A nanobody against YceD, mutation by mutation

The target was the large ribosomal RNA subunit accumulation protein YceD from Burkholderiales, possibly just one domain of it: MKARTWAPRKLDIGAFIESGESLSGETAVADLARLAEGLAQDADLSALPPVRWQAVGRTVPQRVGAPQRWLDLRAEGEFAWECQRCLHAVTLPVAIERSIRFVADEAAAAELDADSDDDVLAMARQFDLIELVEDELIMASPIVPRHDRCPTDVERHMRSEDDDSADAEESAESGERKNPFAVLAQLKKGGS

The starting binder was a nanobody with this sequence: EVQLVESGGGLVQPGGSLRLSCTASGMIFSNPTMGWYRQAPGNQRELAATIWSERLIHYADSVKGRFTISRDKNTVYLQMNSLKPEDTAVYYCHLINFRRGGLAEDYWGQGTQVTVSS

Computed backbone of the complex, before any changes:
Amino acid sequence: MKARTWAPRKLDIGAFIESGESLSGETAVADLARLAEGLAQDADLSALPPVRWQAVGRTVPQRVGAPQRWLDLRAEGEFAWECQRCLHAVTLPVAIERSIRFVADEAAAAELDADSDDDVLAMARQFDLIELVEDELIMASPIVPRHDRCPTDVERHMRSEDDDSADAEESAESGERKNPFAVLAQLKKGGS
Amino acid sequence: EVQLVESGGGLVQPGGSLRLSCTASGMIFSNPTMGWYRQAPGNQRELAATIWSERLIHYADSVKGRFTISRDKNTVYLQMNSLKPEDTAVYYCHLINFRRGGLAEDYWGQGTQVTVSS
């Protein structure tokens, strides 16, 4: 009988990991509000493919104590960023592959996370796996999204005004694009 | 509703090669993820290789450089070179059948034995 399914936003993470099962699904980009806030303002979220993700529970025996609890997480998506060079939208892939250890509580997690070897999270009976997927995708997003060849490559290739403004091209006006940096800084703190 | 038929397992000497294949049939939506897991006696089943999407191929560290996964439509292959005794396991084909939104359906093959021994 296969009537029982896991609820990815209210996942008993301990039971899932100990089952050793695989849980996979798709999540619309529109349902990932924090990630979507970082995309180009005019991005059509409904035209982007959904994020595909998989979580697999795994236990690792230890010499002393209960087995370690691990979650192997994979996800991928395609997102429309604002190109930081030409300011037109650019669609870039993002993919993550992470192994995350789960421990009894936040105090234990913070203690082990100080080792900096692995990401460590606290156990929860109603763990939001989709929020984790979103966090990881945000952390893996490009800091400076750009085309390989901008739609305006002809303009840049044929630039004829090199005689007076080479220094001006690198002026500090680029600071007016603060939203991408602020979002990435926040997500870095939330991811670990 | 999806069936996976594996073949290609067997007994091989260390350093040898084997090629596993798995064909999926049934109601498969576009772009399923396919891959191989393995389980040695006394161990938990572990990932060996997947073709997650046309852009994402993943190998376990223990097989990277020696195994090559490839796919032709609904058939996935695992070329296993430079085999070691540690590669001895039952190899299971795995398919994730993504539906529109929500949870996907996981399918597993019956498994094929790979034994690496002199």

The site lay mainly on the target's strands, around residues 22 to 26, 52 to 59, 74 to 76 and 95 to 97. Numbering here runs sequentially along each chain, with no antibody scheme. All structures and outcomes came from a predictive model, and real molecules may behave differently.

At the start, the binder's CDR3 ran alongside the target's S22 to E26, with backbone hydrogen bonds from binder G102 to target E26 and from binder A104 to target S24. In CDR2, W52 lay across the target's R52, W53, Q54, R74 and E76. CDR1 and the framework added hydrogen bonds. Each trial began from the best design so far, the incumbent, and was judged against it.

The first trial changed G to K at position 102, in CDR3. The variant was far less likely to bind, by the model. The glycine had made a backbone hydrogen bond with target E26, and with lysine the binder could no longer be placed reliably. Charge offers no easy explanation, since lysine ought to suit a neighbouring glutamate. The starting design remained the incumbent.

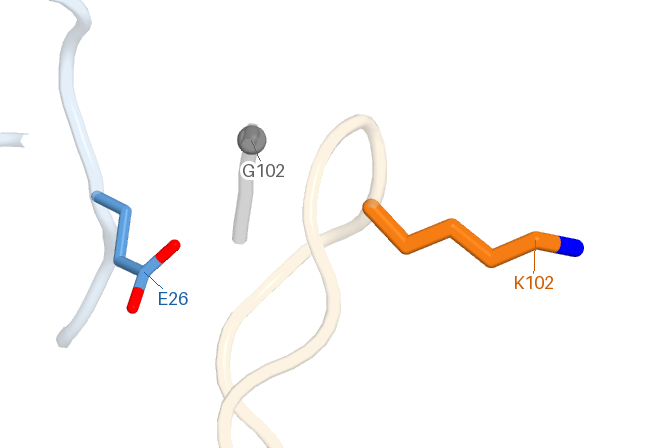
G to K at binder position 102, overlaid on the earlier pose near target E26, with the old side chain gray, the new one orange and target residues blue. Throughout, dashed lines are the polar contacts of just the one model drawn; the discussion ignores those that don't recur across predictions.

The second trial made two CDR3 mutations, G to E at position 102 and D to E at position 106. The modelled interface improved. E102 gave up the backbone bond and only brushed target G25 and E26. Where D106 had hydrogen bonded to target S22, the longer E106 reached both S22 and S24, and binder S30 gained a hydrogen bond to target R52. Extra reach toward the serine hydroxyls is a plausible benefit, but neither mutation was tested alone. Evidently position 102 could hold more than a glycine. Both mutations were carried forward.

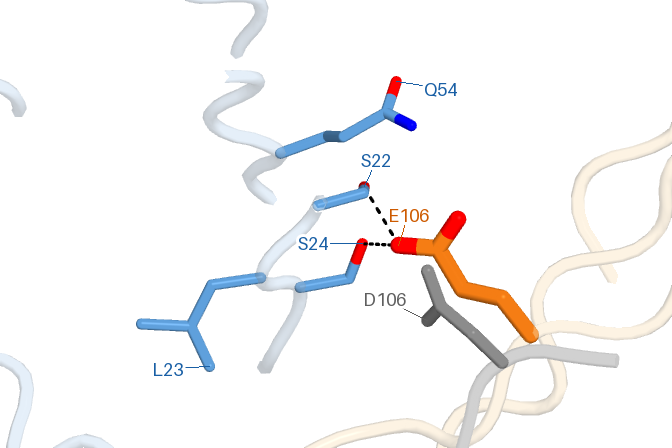
D to E at binder position 106, with target S22, L23, S24 and Q54.

Next came I to V at position 96, also in CDR3, which was predicted to destabilize the complex. Isoleucine had rested against target S24 and Q54, whereas valine, one carbon smaller, only grazed S24. Farther away, binder S30 lost its bond to target R52, and binder L56 and H58 lost their packing against target A95 and E97. The isoleucine probably filled a space that helped seat the whole binder, and it stayed.

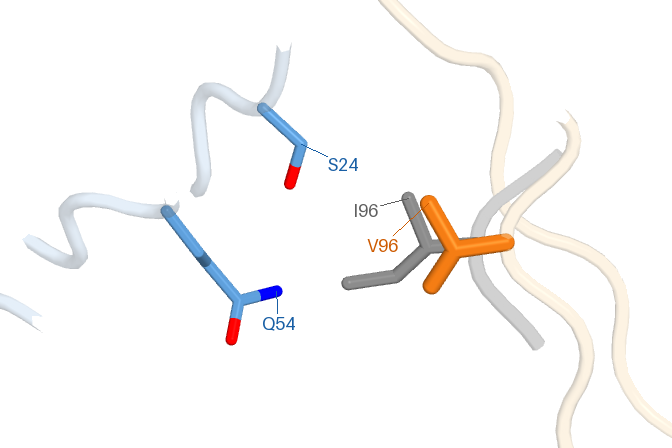
I to V at binder position 96, with target S24 and Q54.

The fourth trial combined F to L at position 98 with A to V at position 104, and the modelled interface deteriorated sharply. In the incumbent, F98 lay against target G25, E26 and R52, while A104 sat close to target S24 and bonded to its backbone. The variant had no dependable pose. Leucine may have covered less surface than the ring, or valine may have crowded the paired backbones, but this trial could not separate the two. Neither was kept.

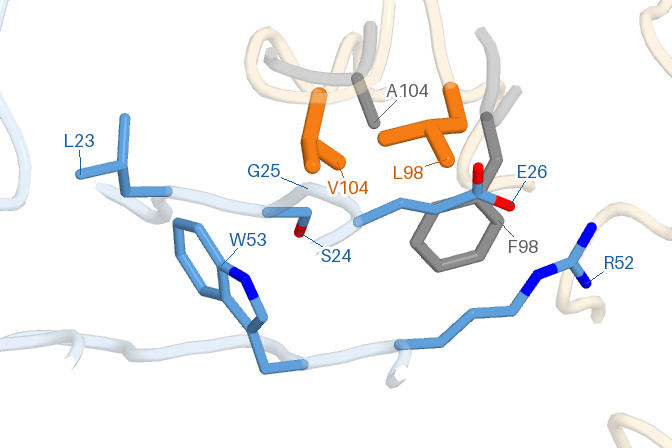
F to L at binder position 98 and A to V at 104, overlaid on the earlier pose with target L23, S24, G25, E26, R52 and W53.

Then F to P at position 98 was tried alone. By the model, binding became much less likely. The ring that had covered target G25, E26 and R52 was gone, and no convincing arrangement of the two proteins emerged. Proline has little reach and also constrains the backbone, so lost packing and a distorted CDR3 were both possible causes. The incumbent stood.

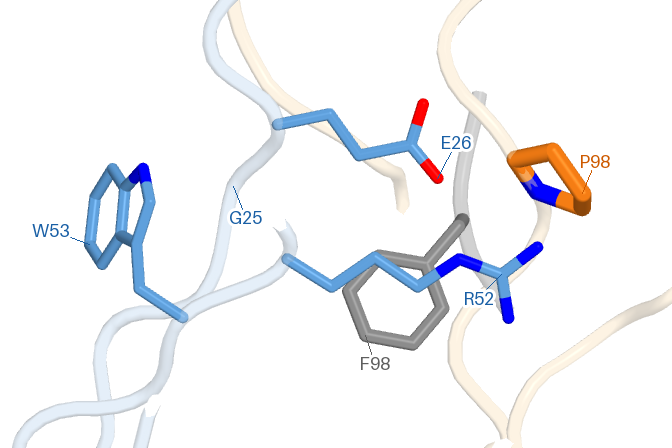
P replacing F at binder position 98, with target G25, E26, R52 and W53.

The sixth trial, R to W at position 100, was predicted to destabilize the complex severely. This CDR3 arginine had made only glancing contact with target E26, yet with tryptophan the model could not settle on a pose. So light a contact hardly explains the loss. Perhaps the positive charge mattered near the glutamate, or the rigid rings fitted the loop poorly. Arginine was retained.

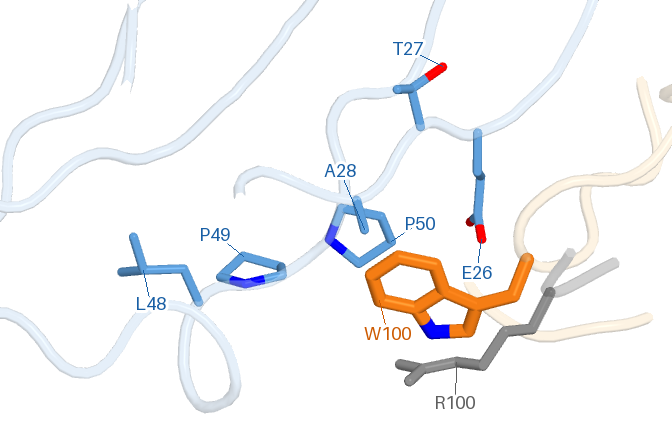
R to W at binder position 100, overlaid on the earlier pose with target E26, T27, A28, L48, P49 and P50.

The seventh trial paired L to Y at position 56, in CDR2, with F to R at position 98. This design was much less likely to bind, according to the model. L56 had nestled against target E76 and A95, and F98 against G25, E26 and R52, but the variant's placement was uncertain. Arginine at 98 would put a positive charge by the target's R52, and tyrosine at 56 would need more room. Either could have been responsible, and both were dropped.

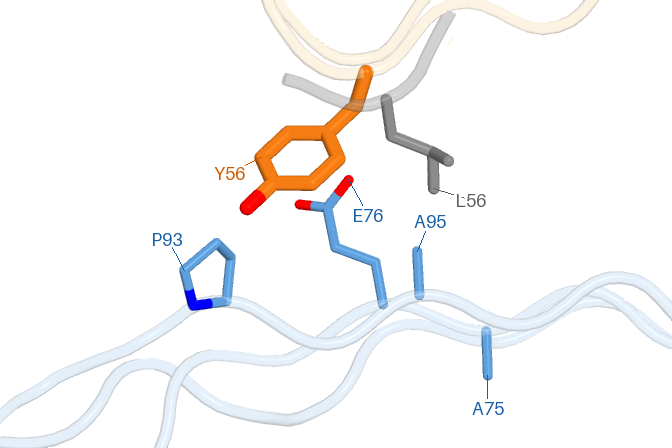
L to Y at binder position 56, overlaid on the earlier pose with target A75, E76, P93 and A95.

With the eighth trial, F to K at position 98, the modelled interface deteriorated badly. Lysine might in principle have paired with target E26, but no trustworthy pose appeared. A flexible, charged chain is presumably a poor substitute for a flat ring over the exposed backbone of target G25 and the side chain of R52. Phenylalanine stayed.

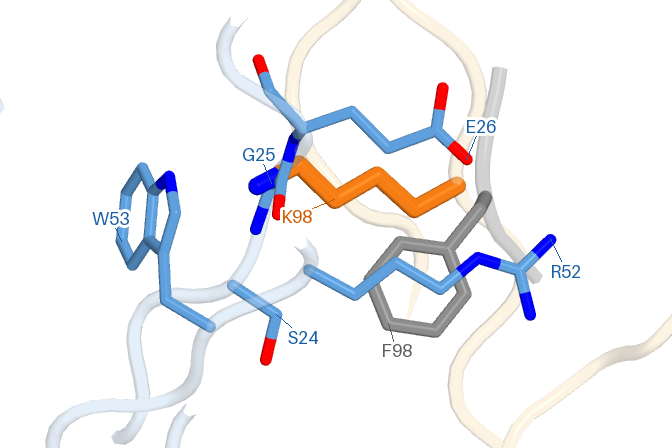
F to K at binder position 98, overlaid on the earlier pose with target S24, G25, E26, R52 and W53.

The ninth trial took R to W at position 55, in CDR2, and the predicted result was a strongly destabilized complex. The arginine had formed a salt bridge with target E78 and leaned against P93. With tryptophan, the binder had no well-defined position. Tryptophan can stack against proline but cannot replace an ion pair, which may be why the swap was costly. It was discarded.

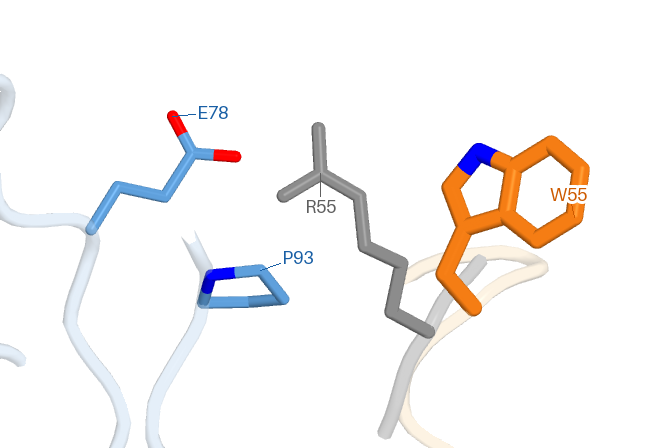
R to W at binder position 55, overlaid on the earlier pose with target E78 and P93.

The tenth trial was R to K at position 100, and it left the modelled interface about as good as before. Lysine skimmed target E26 just as arginine had. Binder S30 lost its hydrogen bond to target R52, at no evident cost. Set beside the tryptophan result, this suggested that a flexible, positive side chain suited the position. With nothing gained, the incumbent kept its arginine.

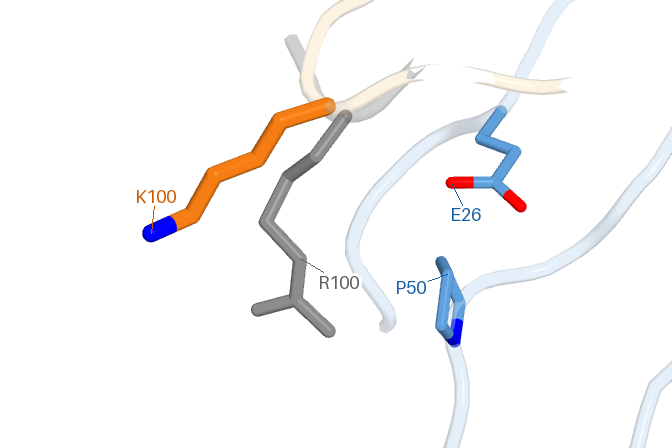
R to K at binder position 100, with target E26 and P50.

In the eleventh trial, F to I at position 98 made binding far less likely, by the model. No reliable pose replaced the one in which the ring met target G25, E26 and R52. Isoleucine is hydrophobic too, so greasiness alone seemed insufficient. Together with the proline and lysine results, this pointed to the ring's size and flat shape. The incumbent was unchanged.

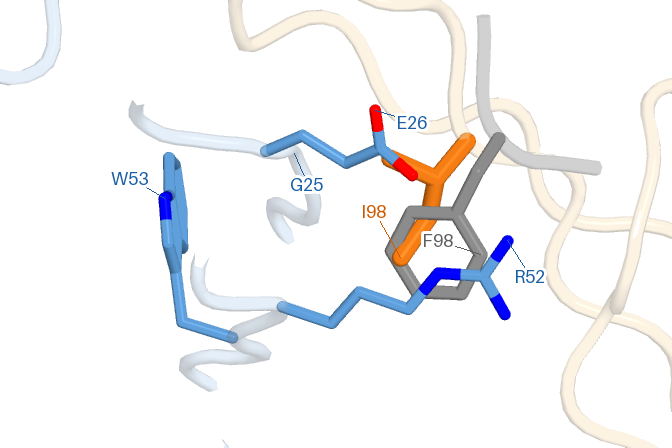
F to I at binder position 98, overlaid on the earlier pose with target G25, E26, R52 and W53.

The twelfth trial changed E to P at position 102, and a large destabilization was predicted. The glutamate had been only lightly in touch with target G25 and E26, but the proline variant could not be positioned with any certainty. Proline lacks a backbone NH and restricts the turn, which could disturb CDR3 where it runs beside the target strand. That would not account for lysine's earlier failure, which remained unexplained. Glutamate stayed.

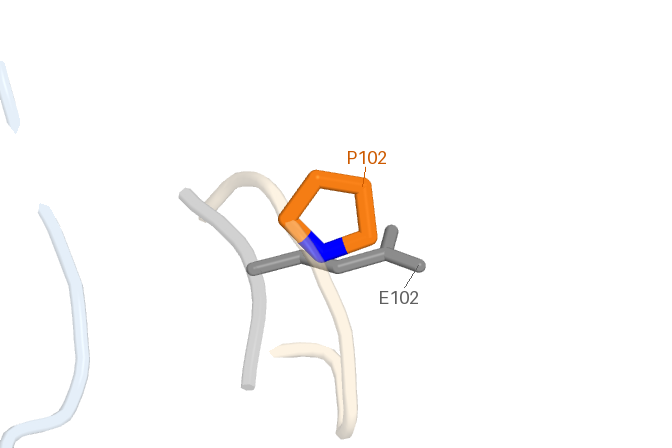
E to P at binder position 102, overlaid on the earlier pose, with no target residue near enough to draw.

The thirteenth trial joined S to N at position 53, in CDR2, with F to Q at position 98. The modelled interface deteriorated greatly. S53 had hydrogen bonded to target E76, F98 had covered G25, E26 and R52, and the variant gave no credible pose. Losing the ring could have been enough, given the single mutations at 98, so little was learned about asparagine at 53. Neither went forward.

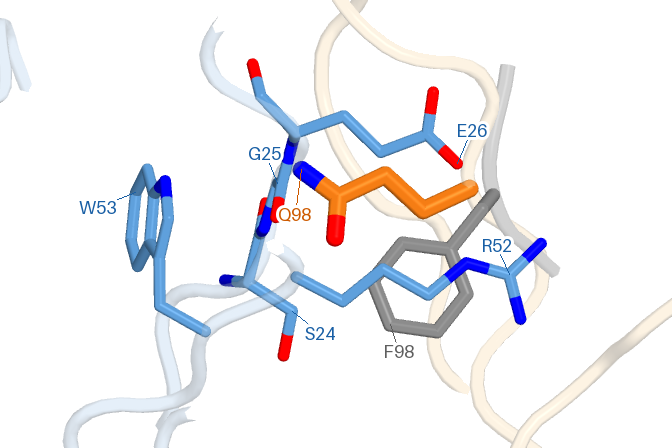
F to Q at binder position 98, overlaid on the earlier pose with target S24, G25, E26, R52 and W53.

The fourteenth trial was T to D at position 50, in CDR2, and it was predicted to stabilize the complex. Threonine had made no consistent contact with the target, whereas aspartate formed a salt bridge with target R74. The likely reason for the gain was that an idle position now offered that arginine an opposite charge. This variant became the incumbent.

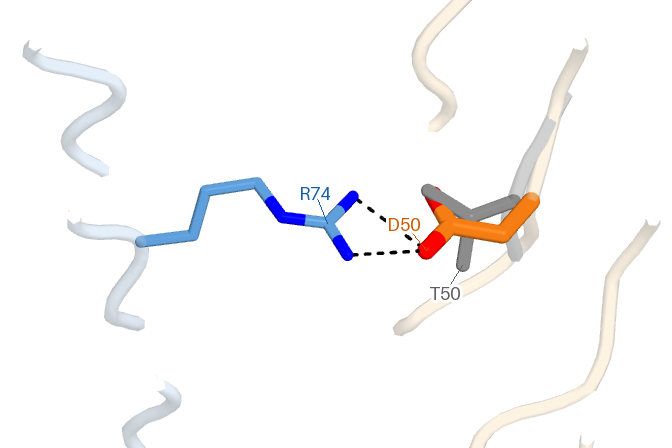
T to D at binder position 50, with target R74.

The fifteenth trial changed H to Y at position 58, also in CDR2. By the model, the variant was more likely to bind. Histidine had touched target E97 and hydrogen bonded to it. Tyrosine gave up that bond but lay against both E97 and R74. An aromatic face suits an arginine side chain, and the broader packing apparently outweighed the lost bond. Tyrosine joined the incumbent.

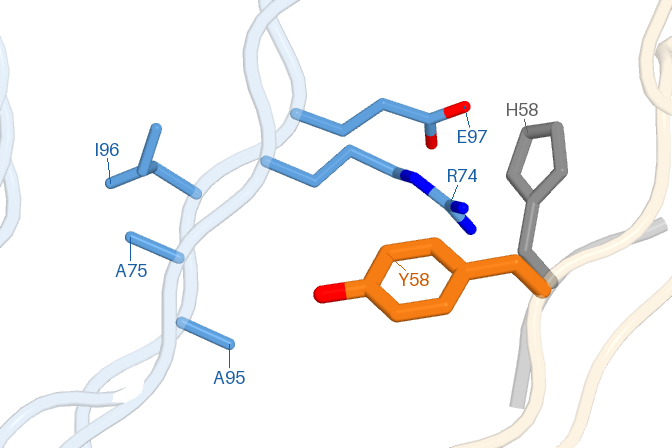
H to Y at binder position 58, with target R74, A75, A95, I96 and E97.

The sixteenth trial combined P to Y at position 32, in CDR1, with R to W at position 99, in CDR3. The modelled interface deteriorated steeply. P32 had been at the fringe of target R52, and R99 at the fringe of E26. With both aromatics present, the model found no clear placement. Crowding or altered loop shapes might be responsible, but the contacts did not say, and neither mutation was isolated. Both were rejected.

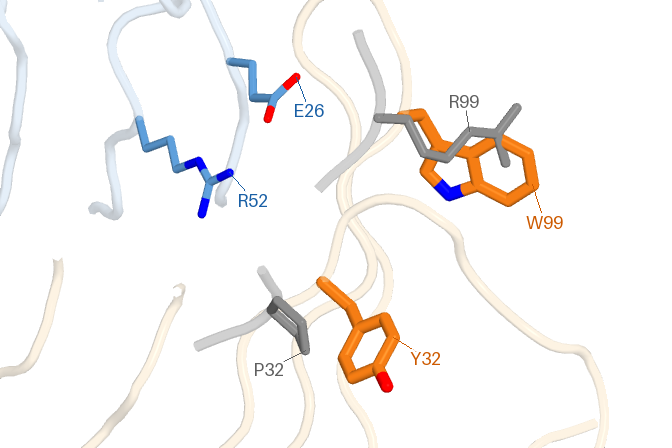
P to Y at binder position 32 and R to W at 99, with target E26 and R52.

The best design overall was therefore the one from the fifteenth trial: EVQLVESGGGLVQPGGSLRLSCTASGMIFSNPTMGWYRQAPGNQRELAADIWSERLIYYADSVKGRFTISRDKNTVYLQMNSLKPEDTAVYYCHLINFRRGELAEEYWGQGTQVTVSS

It carried T to D at position 50, H to Y at position 58, G to E at position 102 and D to E at position 106. Its interface was confidently modelled, and it was predicted to be far more likely to bind than the start. In this structure, binder E102 again made the backbone hydrogen bond with target E26.

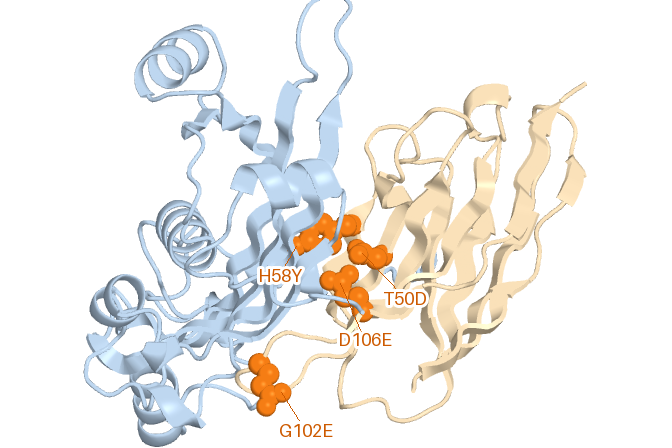
The final complex, with the target pale blue, the binder pale orange and the side chains that differ from the start as orange spheres.

So what does this target want from a binder? The predictions favor a CDR3 whose backbone pairs with target S24 and E26 through positions 104 and 102. They favor phenylalanine at 98 over target G25, E26 and R52, although no other aromatic was tried, and isoleucine at 96 against S24 and Q54. Glutamate at 106 reached target S22 and S24, but was tested only together with glutamate at 102. Around target R74, they favor an acid at binder position 50 and tyrosine at 58. Binder W52, L103, N31, Y37 and Q44 also carried the interface and were never varied.

The predictions argue against a non-aromatic residue at 98, a smaller one at 96, lysine or proline at 102, and tryptophan in place of the arginines at 55 and 100. A light contact was no guarantee that a position was free to change.